Reshaping a minibinder against a Rhodobium lectin domain

The target is a calcium-mediated lectin domain-containing protein from Rhodobium, and the sequence here may be just one domain of it. The site spans a strand near its N-terminus and the neighbouring strands and loops.

Target sequence: MASKTILLQSIPKNWYMAWNINTQAAFNICVTLKDDSKTYVDNQCNASQSFMPPLSTGYQQVVGSNMQLQITIASSDTIKTVLQPYSVPSDTGAIIGQGYNLLLEDSNDDDYNDLYASIIAWKASG

Starting binder, 65 residues: SYSPEEIARIQQKLQQMDLDEQKPYLKKLLKENGGDKEAIKAALKKAMPNNATILIAELEEITSS

Predicted complex (target, then binder):
């Protein structure tokens, strides 16, 4: 069993978070997205080598602090992740959105496409 | 005490790491600053305000041996 916890500092309380999580792996990959107050994705799992449909997609106002993404693969001894934090500036340079792209490798082939997570947050509801 | 520039560098490092990578990084910071746990806690609250509580708990675990 391997697990990873990623702290999502760029996703603050009271902002509006959108997420899209896809997997394409034979291993059963389980994902939890939560803060201290609410669970947004509750141990959702997928073992399909088909990228679609996503494991989870959603849009919610962030209720708590300490947003985190947890990934567990029971049948693997290792998980490797590459995490890209990012900000989206306006024309005037003000940050209008921020979030993460994440790629994951559950084996040694180093193509890092077994899981893709895209998470973004912004201050006001649409 | 860490300068604003040092806090920004710590934030940039931590934001690119998962928790397993963050633990040895916190241990490295503690060694480099002579074991000043309170300075690191203050830096974490500034660098990672949304996740400071869990990172401070990890720091306490490191120093409890």
């Amino acid at each position: 069993m391997a697990s990873k916890t990623i702290l999502l500092q760029s996703i603050p309380k009271n902002w509006y978070m959108a997420w899209n999580i896809n997997t394409q792996a034979a291993f059963n990959i389980c994902v939890t997205l939560k803060d201290d107050s609410k669970t947004y994705v509750d141990n959702q799992c997928n073992a399909s080598q088909s990228f679609m449909p996503p494991l989870s997609t959603g849009y919610q106002q962030v209720v708590g602090s300490n947003m985190q993404l947890q990934i567990t693969i029971a049948s693997s001894d290792t998980i490797k992740t590459v995490l890209q934090p990012y900000s989206v500036p306006s024309d005037t340079g003000a940050i209008i959105g921020q979030g993460y792209n994440l790629l994951l490798e559950d084996s040694n082939d180093d193509d890092y496409n077994d899981l893709y997570a895209s998470i973004i947050a912004w201050k006001a509801s649409g | 005490s860490y300068s604003p520039e040092e806090i920004a560098r710590i934030q940039q490092k931590l934001q690119q790491m998962d928790l397993d990578e963050q633990k040895p990084y916190l241990k490295k910071l503690l060694k480099e600053n002579g074991g000043d746990k309170e300075a690191i806690k203050a830096a974490l609250k500034k660098a990672m305000p949304n996740n400071a509580t869990i990172l401070i708990a990890e720091l306490e675990e490191i120093t409890s041996s």

All structures and binding outcomes here are computed, and none is measured.

At the start, Q15 and Q16 in the binder's first helix rest on target P85. Binder D18 and D20 form salt bridges with target K4, while L19 between them pairs its backbone with target T5. Binder residues 48 to 51 gather around target Q9, and I54 and L55 in the fourth helix cover target L7. Each round mutates the running best, initially this design.

Round 1 tries D20→S/P49→D, and the modelled interface deteriorates sharply. Serine gives up a salt bridge to target K4, and aspartate replaces a rigid loop proline lying against target Q9. The variant has no reliable placement, and either change could be responsible.

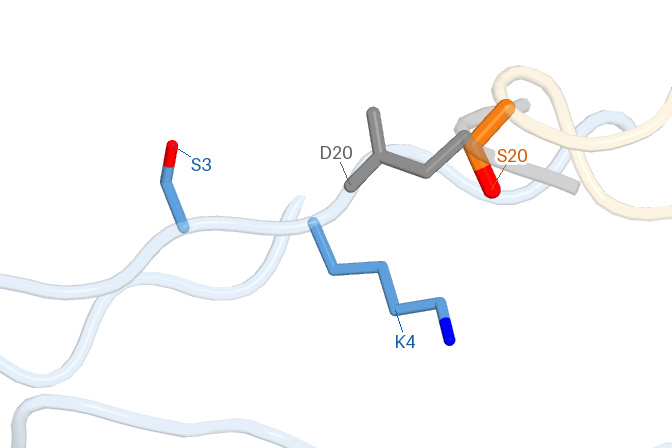
Binder D20→S near target S3 and K4, with the old side chain gray, the new one orange and target residues blue. Dashes in these pictures mark polar contacts in a single prediction; the description keeps to bonds found in a majority of the models.

In round 2, Q15→E/Q16→E comes out behind in the prediction. E15 keeps the contact with target Q9 and the hydrogen bond to S10 but leaves P85, which E16 only grazes. Binder D18 also loses its hydrogen bond to target T81. Two carboxylates probably make poor neighbours for the nonpolar proline ring.

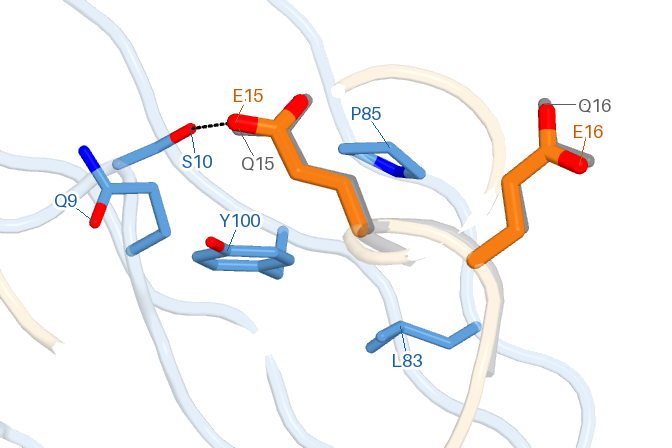
Binder Q15→E/Q16→E with target Q9, S10, L83 and P85.

Round 3, Q15→R/D20→E, is predicted to be strongly deleterious. Arginine replaces the glutamine bonded to target S10, while glutamate keeps the charge facing target K4 but lengthens its reach. With the binding geometry uncertain, the contacts cannot say which matters.

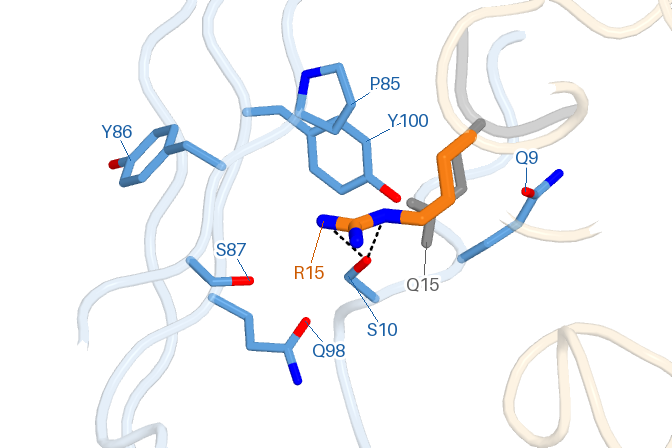
Binder Q15→R with target Q9, S10, P85 and Y100.

With I54→V/L55→M in round 4, the modelled interaction gets much weaker. Both original side chains lie on target L7, and the variant finds no dependable position. A shorter valine and a more flexible methionine may fit this hydrophobic patch less snugly.

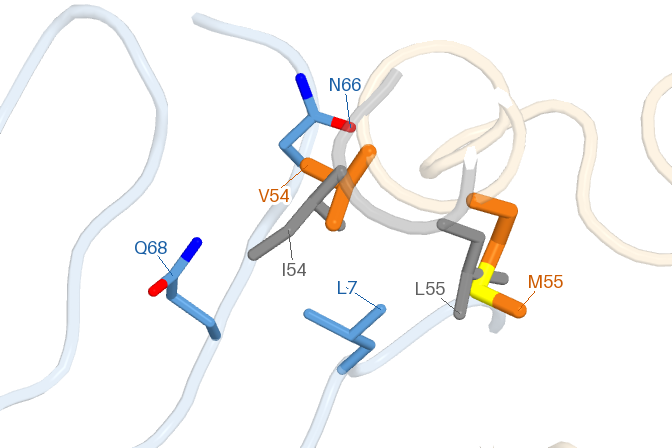
Binder I54→V/L55→M with target L7, N66 and Q68.

Round 5 brings Q22→E/L55→A, which is far inferior by the score. Q22 in the second helix only brushes target L7, whereas L55 sits against it. Lost hydrophobic cover is a plausible cause, though the added charge is not ruled out and no credible complex emerges.

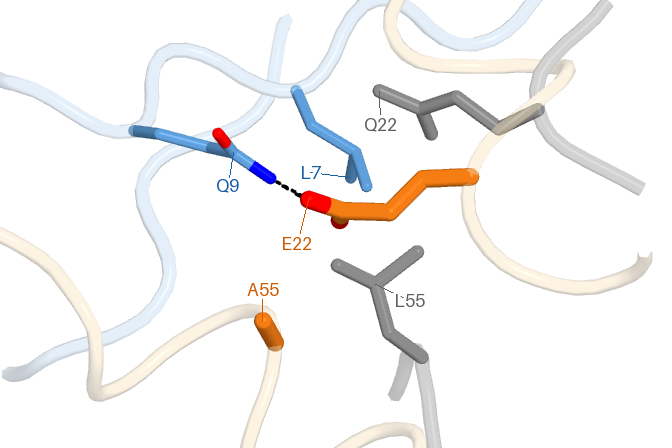
Binder Q22→E/L55→A beside target L7 and Q9.

Q15→Y/P49→E, in round 6, comes out far behind in the prediction. Two residues touching target Q9 give way to a bulky ring and an acid. That may disturb the fit there, but the new contacts cannot be assigned.

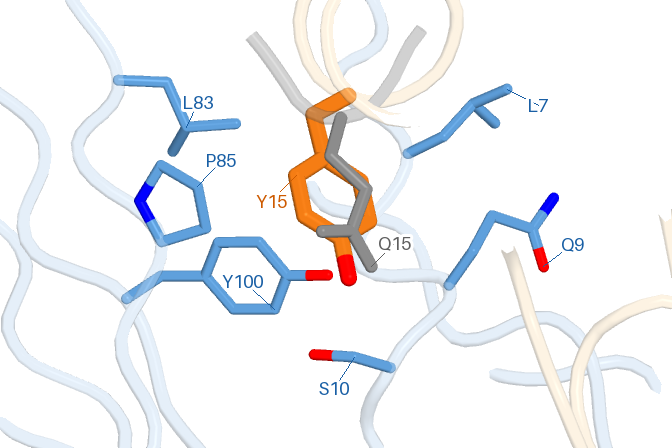
Binder Q15→Y among target Q9, S10, P85 and Y100.

Round 7 tests Q16→E/N51→Q, and the modelled interface deteriorates badly, leaving the placement unresolved. Binder N51 hydrogen-bonds to target N66 and the backbone of target Q9 and M67, so an extra methylene could push its amide out of register. The acid beside target P85 may contribute too.

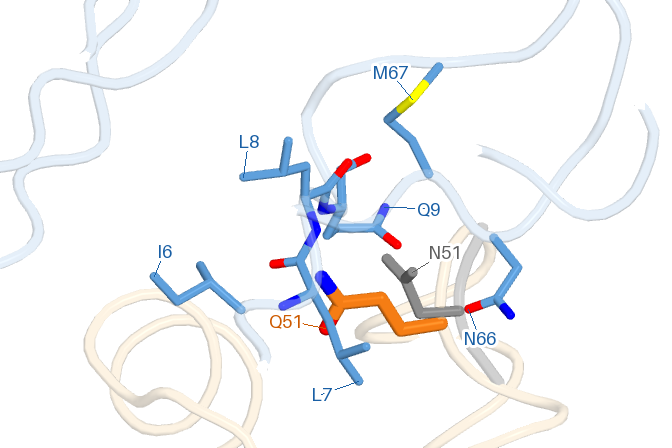
Binder N51→Q, overlaid on the earlier design's pose, with target L7, Q9, N66 and M67.

In round 8, D18→G/L55→M is predicted to be highly deleterious. Glycine removes the loop side chain that engages target K4 and T81, and methionine alters the cover over target L7. No trustworthy complex is available to separate these effects.

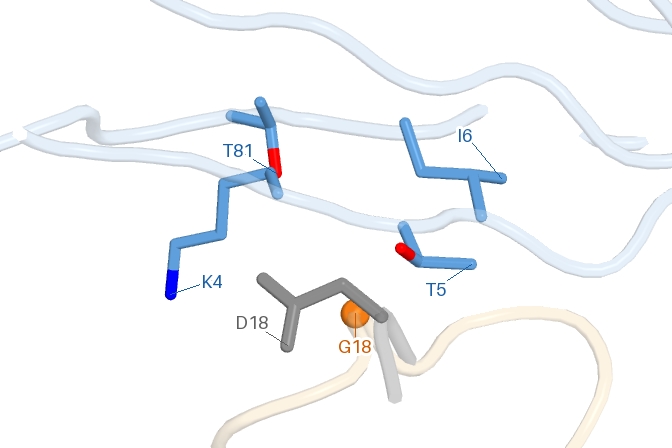
Binder D18→G, overlaid on the earlier pose, with target K4, T5 and T81.

Round 9's D18→R/N50→D makes the modelled interaction much weaker. Arginine puts a positive charge where an acid paired with target K4, and aspartate adds a negative one to the loop against target Q9 and P12. Repulsion from the lysine is a reasonable guess, although the geometry is unsettled.

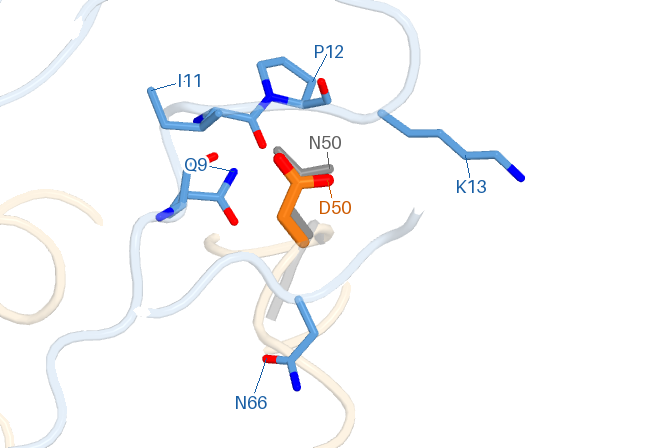
Binder N50→D, overlaid on the earlier pose, with target Q9, P12 and N66.

Round 10 tries Q15→M/Q16→V, and the modelled interface improves. M15 still contacts target Q9 and P85, without the hydrogen bond to S10, and V16 stays on P85. Binder N51 gains contact with target Q9 but loses its bond to N66, and binder D18 loses its bond to target T81. Nonpolar side chains seem to suit the proline, though neither mutation can be credited alone. This becomes the running best.

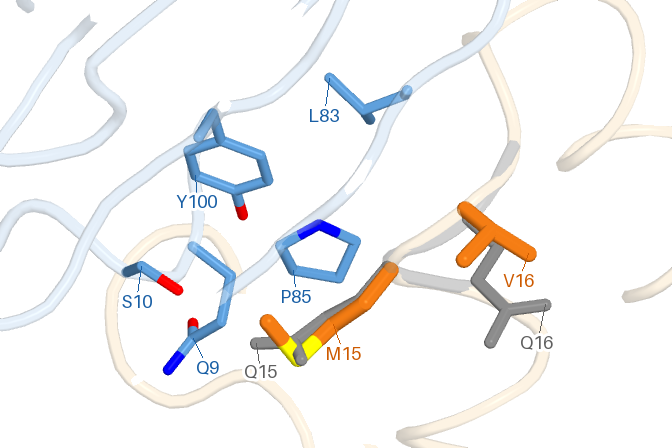
Binder Q15→M/Q16→V with target Q9, S10, L83 and P85.

In round 11, M48→Q/T53→N is far inferior by the score. M48 in the third helix leans on target Q9, while T53 in the fourth only skims target N66. The variant cannot be placed reliably, perhaps because position 48 needs a nonpolar surface.

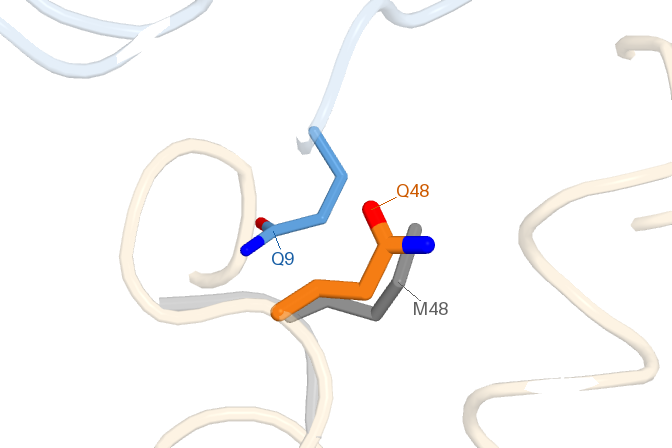
Binder M48→Q, overlaid on the earlier pose, beside target Q9.

Round 12, D20→Q/T53→V, falls far behind in the prediction, with no convincing bound arrangement. Neutral glutamine cannot keep the salt bridge to target K4, echoing round 1, but valine also removes a hydroxyl near target N66.

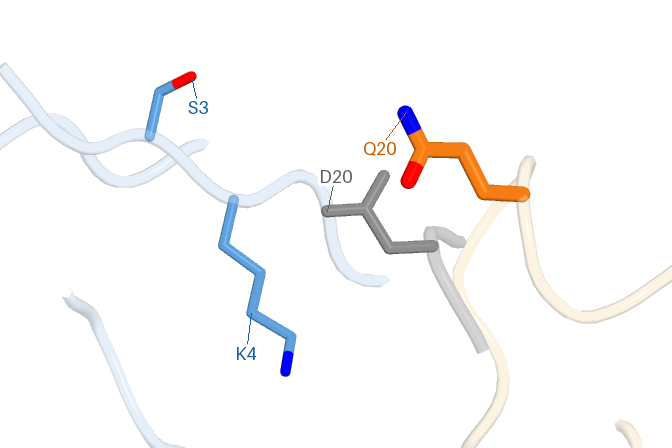
Binder D20→Q near target S3 and K4.

Round 13 brings M15→Q/M48→F, which comes out ahead in the prediction. The restored Q15 touches target P85 but not Q9, and F48 takes over methionine's contact with Q9, possibly offering the amide a broader face. The adjoining loop's contacts shift. Binder P49 leaves target Q9, binder N50 trades its bonds to Q9 for a backbone bond to target S65, and binder N51 gains bonds to target Q9 and I11. Both mutations are carried forward.

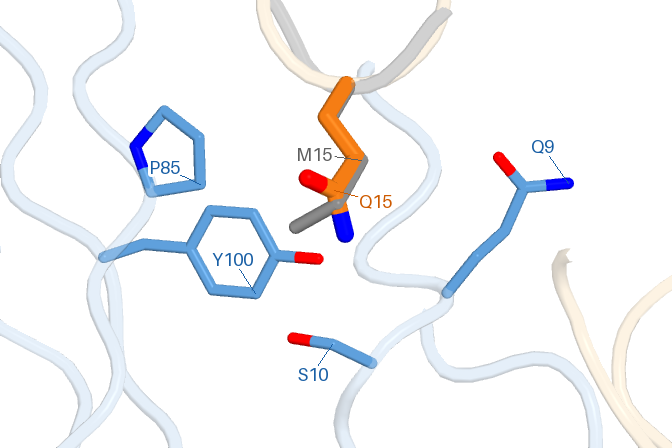
Binder M15→Q with target Q9, S10, P85 and Y100.

With M17→F/T53→L in round 14, the modelled interface deteriorates severely. Binder T53 by now hydrogen-bonds to target N66, which a leucine side chain cannot do, while loop residue M17 hardly reaches target L83. The lost hydroxyl is the more obvious suspect, but the variant's contacts are uncertain.

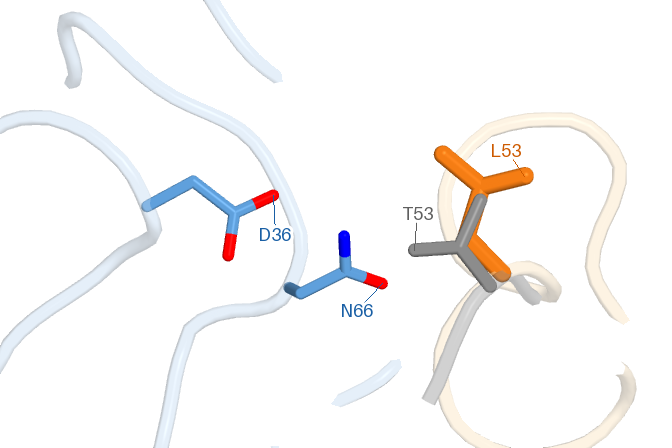
Binder T53→L near target D36 and N66.

Round 15's M17→E/N50→D is predicted to be strongly deleterious and yields no dependable complex. One new acid is near hydrophobic target L83, and the other replaces the residue whose backbone bonds to target S65. Stripping water from either charge could be costly.

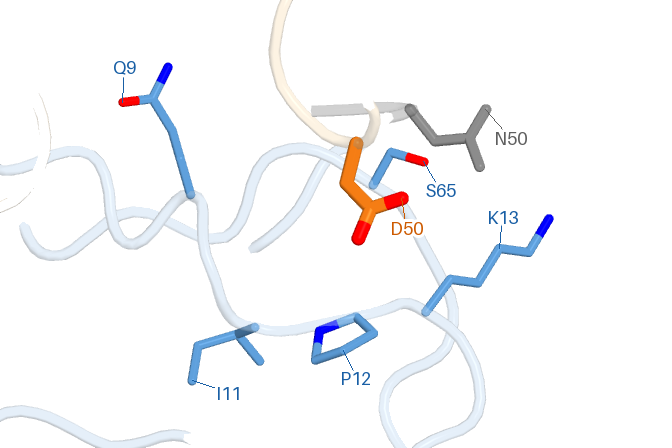
Binder N50→D, overlaid on the earlier pose, with target Q9, P12 and S65.

In round 16, V16→M/P49→Q is superior by the score. M16 keeps the contact with target P85 using a longer nonpolar side chain, and position 49 has no consistent partner before or after. Binder Q15 gains a hydrogen bond to target Y100 and binder D18 regains target T81, while binder N50 loses target S65. The benefit may therefore be partly indirect. Both mutations join the running best.

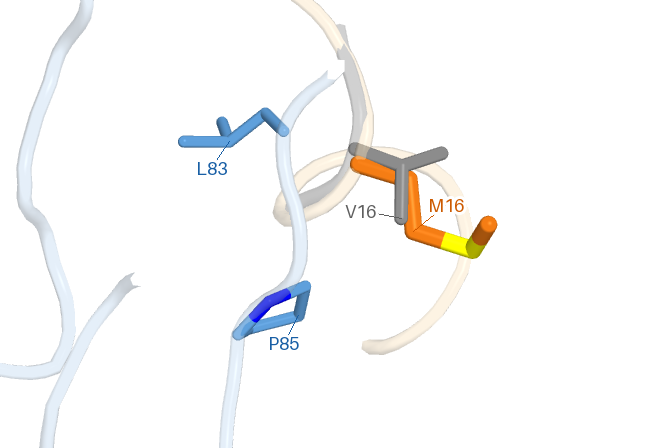
Binder V16→M beside target L83 and P85.

Round 17 tests Q15→Y/I54→K, and the modelled interaction gets much weaker. Y15 spreads over target Q9, S10 and P85 but loses the bond to Y100. K54 still meets target L7 and N66 and adds a backbone hydrogen bond to N66. The added contacts may be outweighed by the lost bond, or by a charge beside the target's leucine.

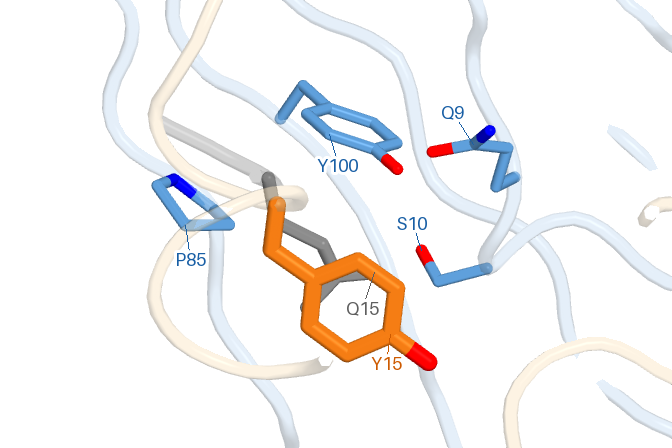
Binder Q15→Y with target Q9, S10, P85 and Y100.

The best design overall comes from round 16. Its net changes are Q16→M/M48→F/P49→Q, and it comes out far ahead of the start in the prediction, with a confidently modelled interface.

Final sequence: SYSPEEIARIQQKLQMMDLDEQKPYLKKLLKENGGDKEAIKAALKKAFQNNATILIAELEEITSS

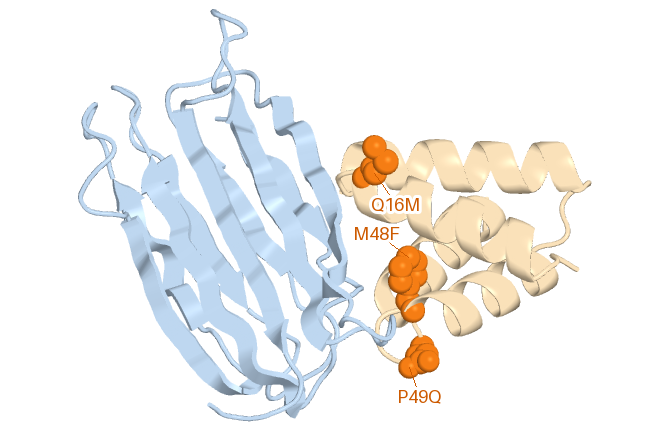
The whole final complex, with the target pale blue, the binder pale orange and side chains that differ from the start as orange spheres.

For this target, the predictions favor aspartates at binder positions 18 and 20 to pair with target K4, flanking the backbone pairing of binder L19 with target T5. They favor nonpolar side chains at 16 on target P85 and at 54 and 55 over target L7, plus phenylalanine at 48 against target Q9. Neutral polar groups supply further hydrogen bonds: binder Q15 to target Y100, binder N51 to the target backbone at Q9, I11 and N66, and binder T53 to target N66.

Since the mutations come in pairs, these single-position preferences are inferences. With that caveat, the predictions argue against removing either acid facing target K4, adding charge near target P85 or L7 or at binder position 50, trimming the cover over L7, and replacing binder N51 or T53.